# Shaping a minibinder against an Erythrobacteraceae flavin reductase-like protein

Target sequence: MTAAISATPDVRTAFLESMARLASAVHIVTAHSGGRDYGMTATAAMSLSTEPLSILISIHRDASAHDAIVSGGRICLNTLRPDQAELARIFSGMIELDGRSRFDFGEWQLGAGQPAQLRGAVSCLECAVLESHPIGTHRVFACGVTSVSLGEEARSLVYGNRRFGVMENEER

Starting binder sequence: MSNIKPVDEDGYTLQEQIDDVAIHYHEVIGFSKRGALKSALVDLGLLDPGADLDLAELRAEARRQVREHA

Modelled complex:
Amino acid sequence: MTAAISATPDVRTAFLESMARLASAVHIVTAHSGGRDYGMTATAAMSLSTEPLSILISIHRDASAHDAIVSGGRICLNTLRPDQAELARIFSGMIELDGRSRFDFGEWQLGAGQPAQLRGAVSCLECAVLESHPIGTHRVFACGVTSVSLGEEARSLVYGNRRFGVMENEER
Amino acid sequence: MSNIKPVDEDGYTLQEQIDDVAIHYHEVIGFSKRGALKSALVDLGLLDPGADLDLAELRAEARRQVREHA
Repeated sequence: MTAAISATPDVRTAFLESMARLASAVHIVTAHSGGRDYGMTATAAMSLSTEPLSILISIHRDASAHDAIVSGGRICLNTLRPDQAELARIFSGMIELDGRSRFDFGEWQLGAGQPAQLRGAVSCLECAVLESHPIGTHRVFACGVTSVSLGEEARSLVYGNRRFGVMENEER
Repeated sequence: MSNIKPVDEDGYTLQEQIDDVAIHYHEVIGFSKRGALKSALVDLGLLDPGADLDLAELRAEARRQVREHA
């Protein structure tokens, strides 16, 4: 690459590179609205508070799940296992599925008007939306946790440096 | 990148490389699907930055590149 870019970095370019380096656990956020299931891969999720038990997620305002979360008022945060990178790719919306539903991939607990839950996930957090705020291209949702399911695998799928991976323990 | 390889040094196929870079732009950065796929193809040296293609055309181009470098 040219030395000119490294000598006078544009803030936007440096920001994009900084975000590419950020390591994050990978989730699928699911919602249910109008009798339909919605789901999208997400890395912008974090714990918010323990009183009440809550999380924060950031969802692009153009994502199909955005309106479903707003109108349905509930989500499930499904944290993926290290061997579920392909499912993360499928729920990103970037993979053509030849007319199949993304929910045809993976094992989902569906129905009853609730957000789908991924069987065998590291964890599933069932949540009710407490409040939300549009900020730029995204909407931030504060969600109260109403139920937690824990799977056998405690390590999550990680995304960082534009790659899927898994966290390795510190070498001693 | 002097040569586009069917599998990179970490064992990822070209399709996986395209997908993962596009997912970054879409999920992490927040670009539209079109913008994310274009950015991925440009970053990997598979598309001219000035190309004016819609999402369907970009998907066709990605498939062509994967086939050509299989």

The target was a flavin reductase-like domain-containing protein from Erythrobacteraceae, or possibly one domain of it, and the binder was a 70-residue helical miniprotein. The site included the target's helical residues Leu16, Met19, Ala20, Arg89 and Ser92, its loop from Gly93 to Glu96, and strand and loop residues around His60 and from Tyr159 to Phe164. The binder's helix 1 lay across this surface, while helices 2 and 3 met the Gly93 to Glu96 loop.

All structures and binding outcomes here came from computation, and none was measured. Each candidate carried one change to the parent sequence, meaning the best design up to that point, and was compared with it.

## The middle of helix 1

With His24Trp, the design was predicted to bind better. The binder's histidine had rested against target Met19, Ala20, Tyr159 and Arg162, with a backbone hydrogen bond to Tyr159. Tryptophan exchanged Met19 for Leu16 and kept the rest, so its larger ring probably covered this mostly nonpolar patch more fully. Elsewhere, binder Asp10 gained a salt bridge with target Arg163, and binder Tyr12 a hydrogen bond to the backbone of target Phe164. Binder Glu27 moved from target Thr41 to Ser92, and binder Ile29 lost touch with target Met19. Trp24 was carried forward.

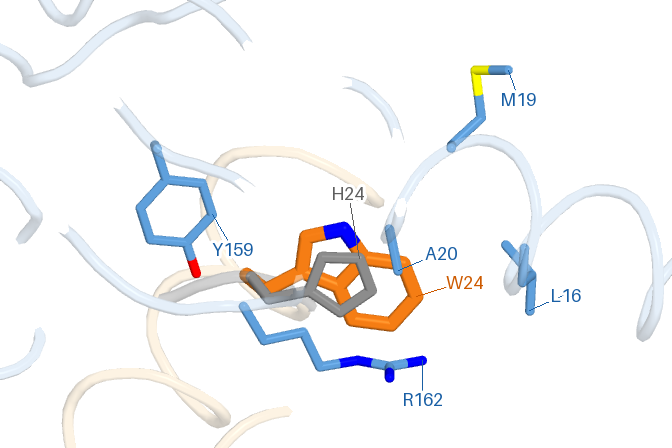
His24Trp beside target Leu16, Met19, Ala20, Tyr159 and Arg162, with the old side chain in gray, the new one in orange and target residues in blue. Dashes in these pictures mark polar contacts in a single prediction; a bond that most other predictions lack is treated as absent in the text.

Trp24Glu underperformed the parent sequence in silico. Glutamate formed a salt bridge with target Arg162 and still touched Ala20 and Tyr159, but gave up Leu16 and the backbone hydrogen bond to Tyr159. Binder Val28 and Phe31 picked up packing contacts, while binder Tyr12 lost its hydrogen bond and binder Ala36 left target Met94. The new charge pair apparently could not replace a broad aromatic surface, and tryptophan stayed.

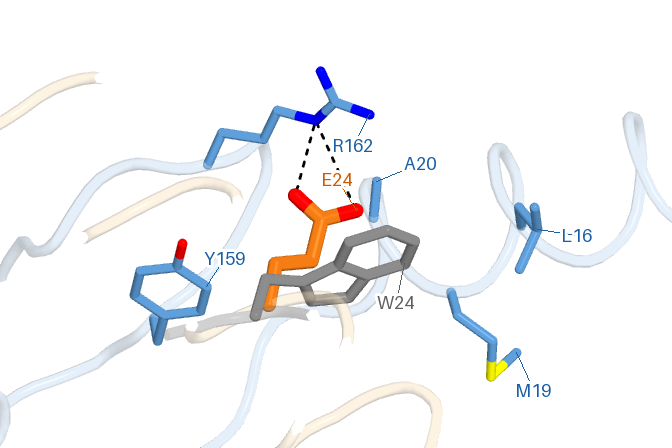
Trp24Glu with target Leu16, Met19, Ala20, Tyr159 and Arg162.

The Ile23Asp candidate was expected to be a far weaker binder. Isoleucine had nestled among target Arg89, Ser92 and Met94, whereas the aspartate variant could not be placed reliably on the target. Although an arginine was nearby, the likely problem was the cost of stripping water from a carboxylate in a space that a hydrocarbon had filled.

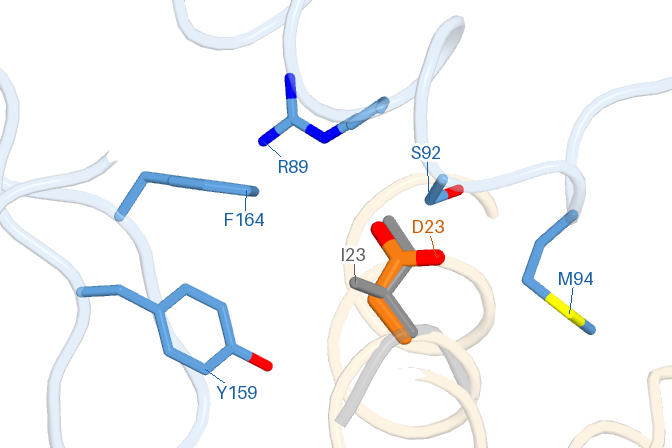
Ile23Asp, laid onto the parent's pose, with target Arg89, Ser92, Met94, Tyr159 and Phe164.

## The Met94 loop and the Tyr159 patch

Arg59Tyr, in helix 3, outperformed the parent sequence in silico. Arginine had lain against target Glu96 and formed a salt bridge with it. Tyrosine kept the packing on Glu96, added packing on Met94 and hydrogen-bonded to the Met94 backbone. A rigid ring with a hydroxyl may have suited this loop better than a flexible charged chain did. The parent sequence now carried Trp24 and Tyr59.

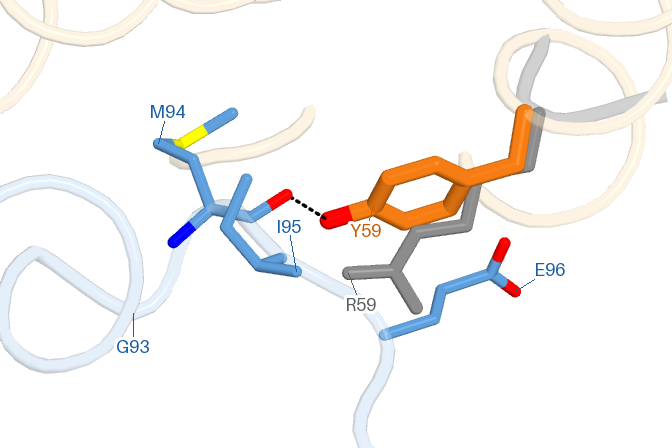
Arg59Tyr next to target Gly93, Met94, Ile95 and Glu96.

Back on helix 1, Trp24Val was predicted to bind far worse. Tryptophan had spanned target Leu16, Ala20, Tyr159 and Arg162, and with valine no trustworthy complex emerged. Being hydrophobic was evidently insufficient here. Valine probably lacked the reach, and its branched shape is also less favorable in a helix.

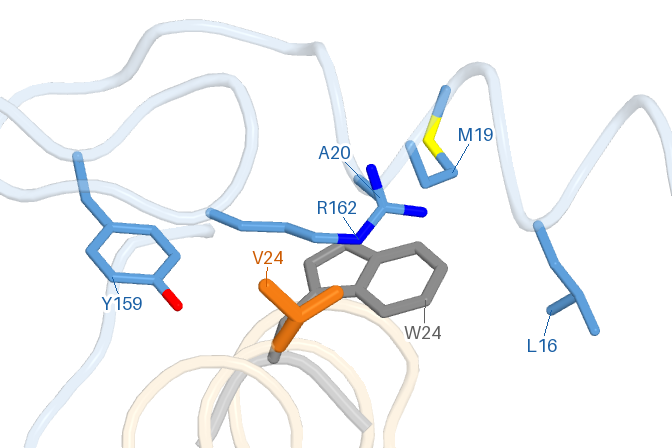
Trp24Val among target Leu16, Met19, Ala20, Tyr159 and Arg162.

Ala36Gly, in helix 2, was expected to give a weaker binder. The alanine methyl group had touched target Met94, while glycine made no lasting contact with the target. Losing that small piece of packing could explain the result, as could glycine's tendency to loosen a helix.

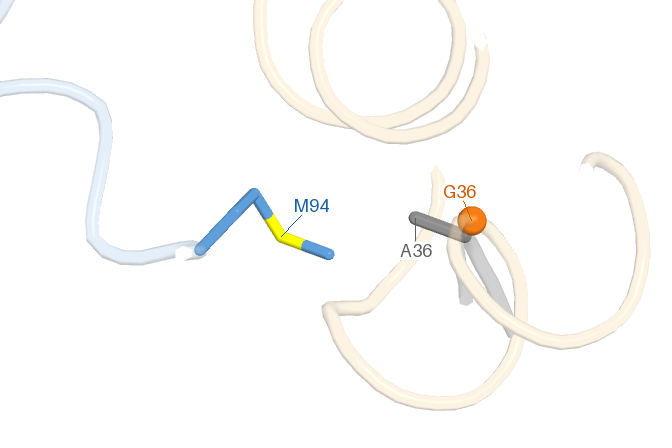
Ala36Gly opposite target Met94.

The helix 1 change Asp20Glu underperformed by a wide margin in silico. Like aspartate, glutamate formed a salt bridge with target Arg89, made a backbone hydrogen bond to Tyr159 and leaned on Phe164, so its own contacts did not explain the drop. The differences lay elsewhere. Binder Asp10 lost its salt bridge with target Arg163, binder Glu16 its packing on target Arg89, and binder Lys33 its hydrogen bond to the backbone of target Gly93, although binder Val28 and Ile29 gained packing. The extra methylene may have nudged the whole binder out of position.

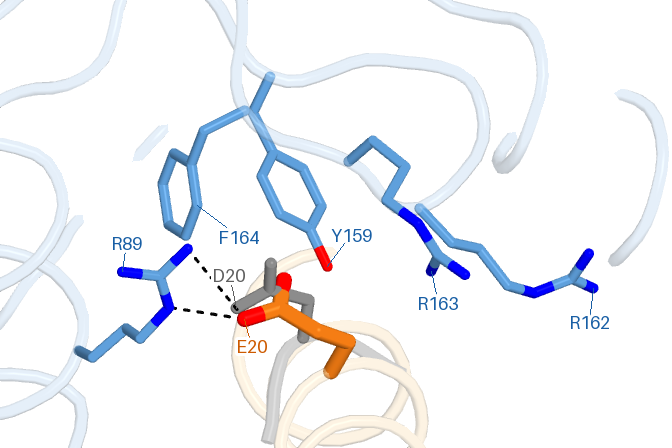
Asp20Glu with target Arg89, Tyr159, Arg162, Arg163 and Phe164.

## The turn after helix 1 and the face of helix 3

Gly30Tyr was predicted to bind worse. Glycine, in the binder's loop after helix 1, had hydrogen-bonded through its backbone to target His60. Tyrosine lost that bond, instead lying against His60 and His138 and hydrogen-bonding to His138. The added contacts brought no net benefit, perhaps because the turn needed a backbone shape that glycine adopts most easily.

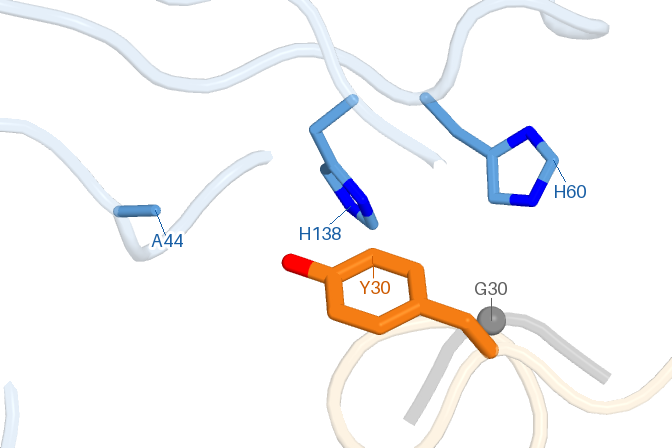
Gly30Tyr near target Ala44, His60 and His138.

The Tyr59Leu candidate underperformed in silico. Leucine only grazed target Glu96 and had neither tyrosine's packing on Met94 nor its hydrogen bond to that residue's backbone. Binder Glu27 also lost target Ser92, binder Ala36 lost target Met94, and binder Arg63 lost its salt bridge with target Glu96. A shorter side chain with no hydroxyl seemed unable to hold the target loop as closely.

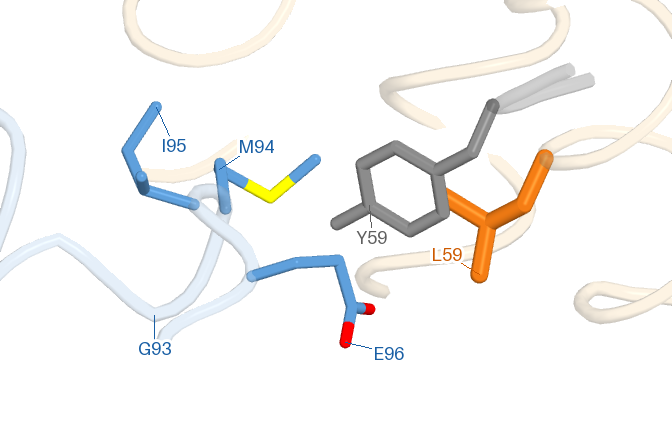
Tyr59Leu beside target Gly93, Met94, Ile95 and Glu96.

With Gly30Asp, the design was expected to be a much weaker binder. The parent's backbone hydrogen bond to target His60 could not be checked in this variant, because the prediction gave no dependable bound arrangement. Since both tyrosine and aspartate fell short, the turn plausibly depended on glycine itself, though the contacts did not show why aspartate cost more.

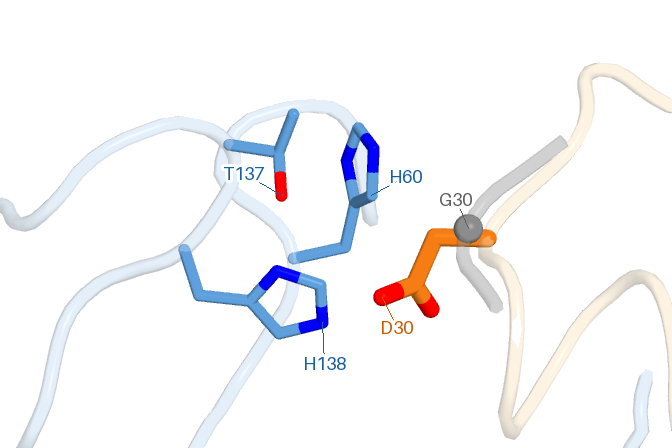
Gly30Asp, superimposed on the parent's pose, with target His60, Thr137 and His138.

## Around target Arg89 and Glu96

Asp20Thr was predicted to bind far worse. Threonine kept the backbone hydrogen bond to target Tyr159 and touched both Tyr159 and Phe164, but the salt bridge with Arg89 became an ordinary hydrogen bond. Binder Trp24 also lost its backbone hydrogen bond to target Tyr159, and binder Glu27 slipped off target Ser92. Together with the glutamate result, this suggested that binder position 20 needed both a negative charge and a short side chain.

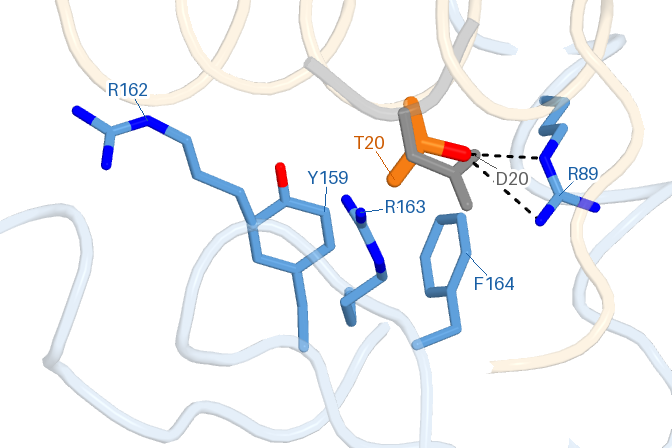
Asp20Thr alongside target Arg89, Tyr159, Arg162, Arg163 and Phe164.

Tyr59Glu underperformed heavily in silico. Where tyrosine had engaged target Met94 and Glu96, the glutamate variant had no convincing placement at all. It removed the ring and would have set a negative charge beside Glu96. Repulsion was a reasonable inference, since arginine, tyrosine and leucine had all allowed a modelled complex.

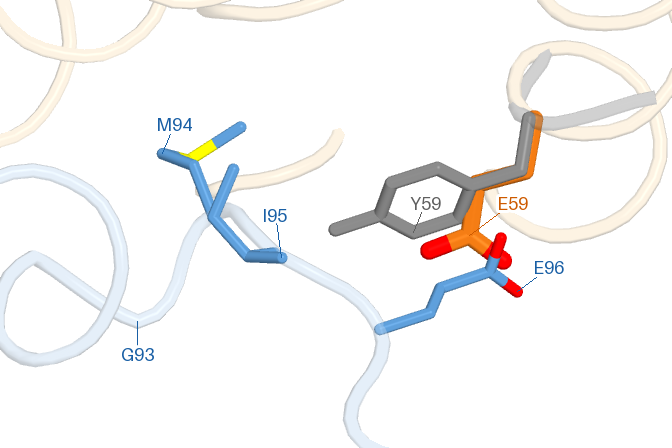
Tyr59Glu, overlaid on the parent's pose, with target Gly93, Met94, Ile95 and Glu96.

One turn along helix 3, Arg63Tyr was expected to make a far weaker binder. Arginine had formed a salt bridge with target Glu96, and with tyrosine the binder's position became uncertain. The same substitution had helped at position 59, but Arg63 had then remained available to pair with Glu96. Replacing it too probably left that target charge without a partner.

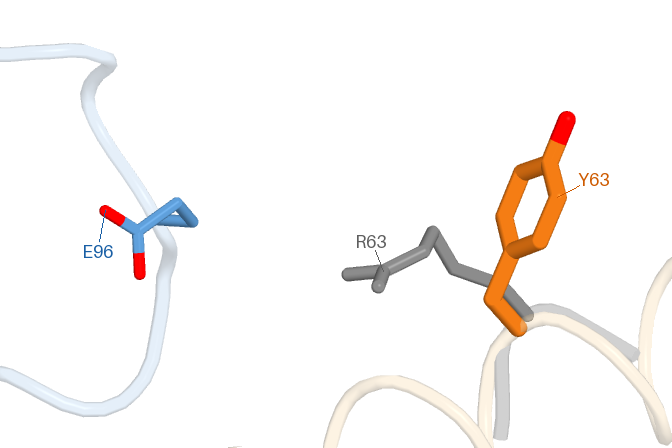
Arg63Tyr and target Glu96.

## Helix 1 over target Ser92

The Ile23Arg candidate was predicted to bind much worse. In this parent sequence, isoleucine sat among target Arg89, Ser92, Met94 and Phe164, while the arginine variant yielded no credible binding mode. Its long, positive side chain may have been crowded there and repelled by Arg89. With both charges disfavored, the position appeared to call for a compact nonpolar residue.

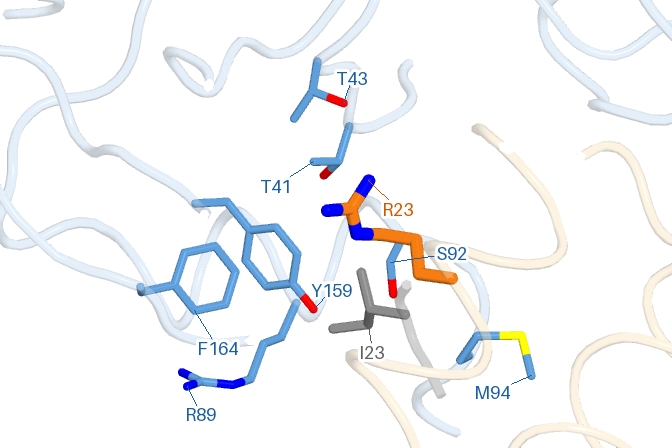
Ile23Arg amid target Thr41, Thr43, Arg89, Ser92, Met94, Tyr159 and Phe164.

Glu27Asn outperformed the parent sequence by a large margin in silico. Glutamate had simply rested against target Ser92. Asparagine kept that contact and added a hydrogen bond to the Ser92 backbone. An amide can donate a hydrogen bond to a backbone carbonyl, which a charged carboxylate cannot, and removing an unpaired charge from the interface may also have helped. Asn27 was kept.

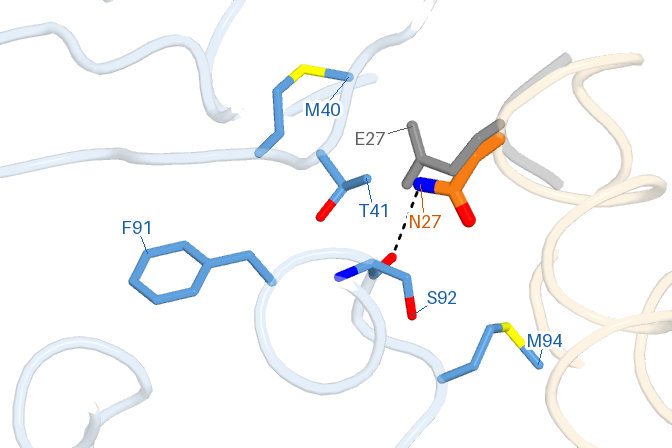
Glu27Asn with target Met40, Thr41, Phe91, Ser92 and Met94.

## The interface as a whole

The best design combined His24Trp, Arg59Tyr and Glu27Asn. It was predicted to bind far better than the starting binder, and its interface was modelled with confidence.

Final binder sequence: MSNIKPVDEDGYTLQEQIDDVAIWYHNVIGFSKRGALKSALVDLGLLDPGADLDLAELYAEARRQVREHA

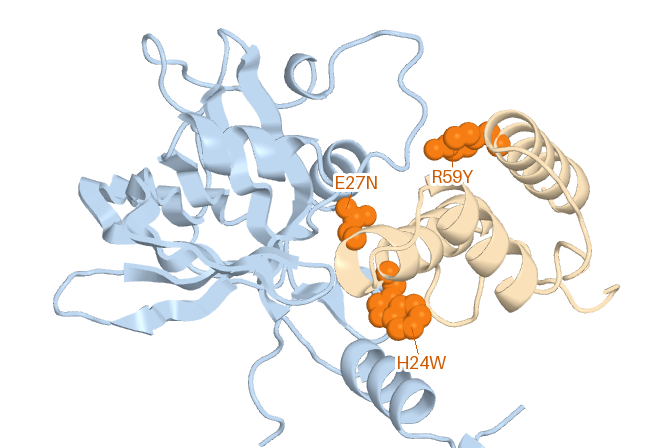
The whole final complex, with the target in pale blue, the binder in pale orange and the side chains that differ from the start as orange spheres.

On the binder's helix 1, the predictions favored a short acid at position 20 for target Arg89, and nonpolar isoleucine at 23 between target Met94 and Phe164. They also favored a large aromatic at 24 across target Leu16, Ala20, Tyr159 and Arg162, and a neutral amide at 27 for the backbone of target Ser92. Beyond that helix, they preferred glycine at 30 beside target His60, alanine at 36 and tyrosine at 59 against target Met94, and arginine at 63 paired with target Glu96.

In the binder, the predictions argued against a charge at 23, a small or acidic residue at 24, a longer or neutral one at 20, and leucine or an acid at 59. They also disfavored adding a side chain at 30, removing the methyl at 36 or giving up the positive charge at 63.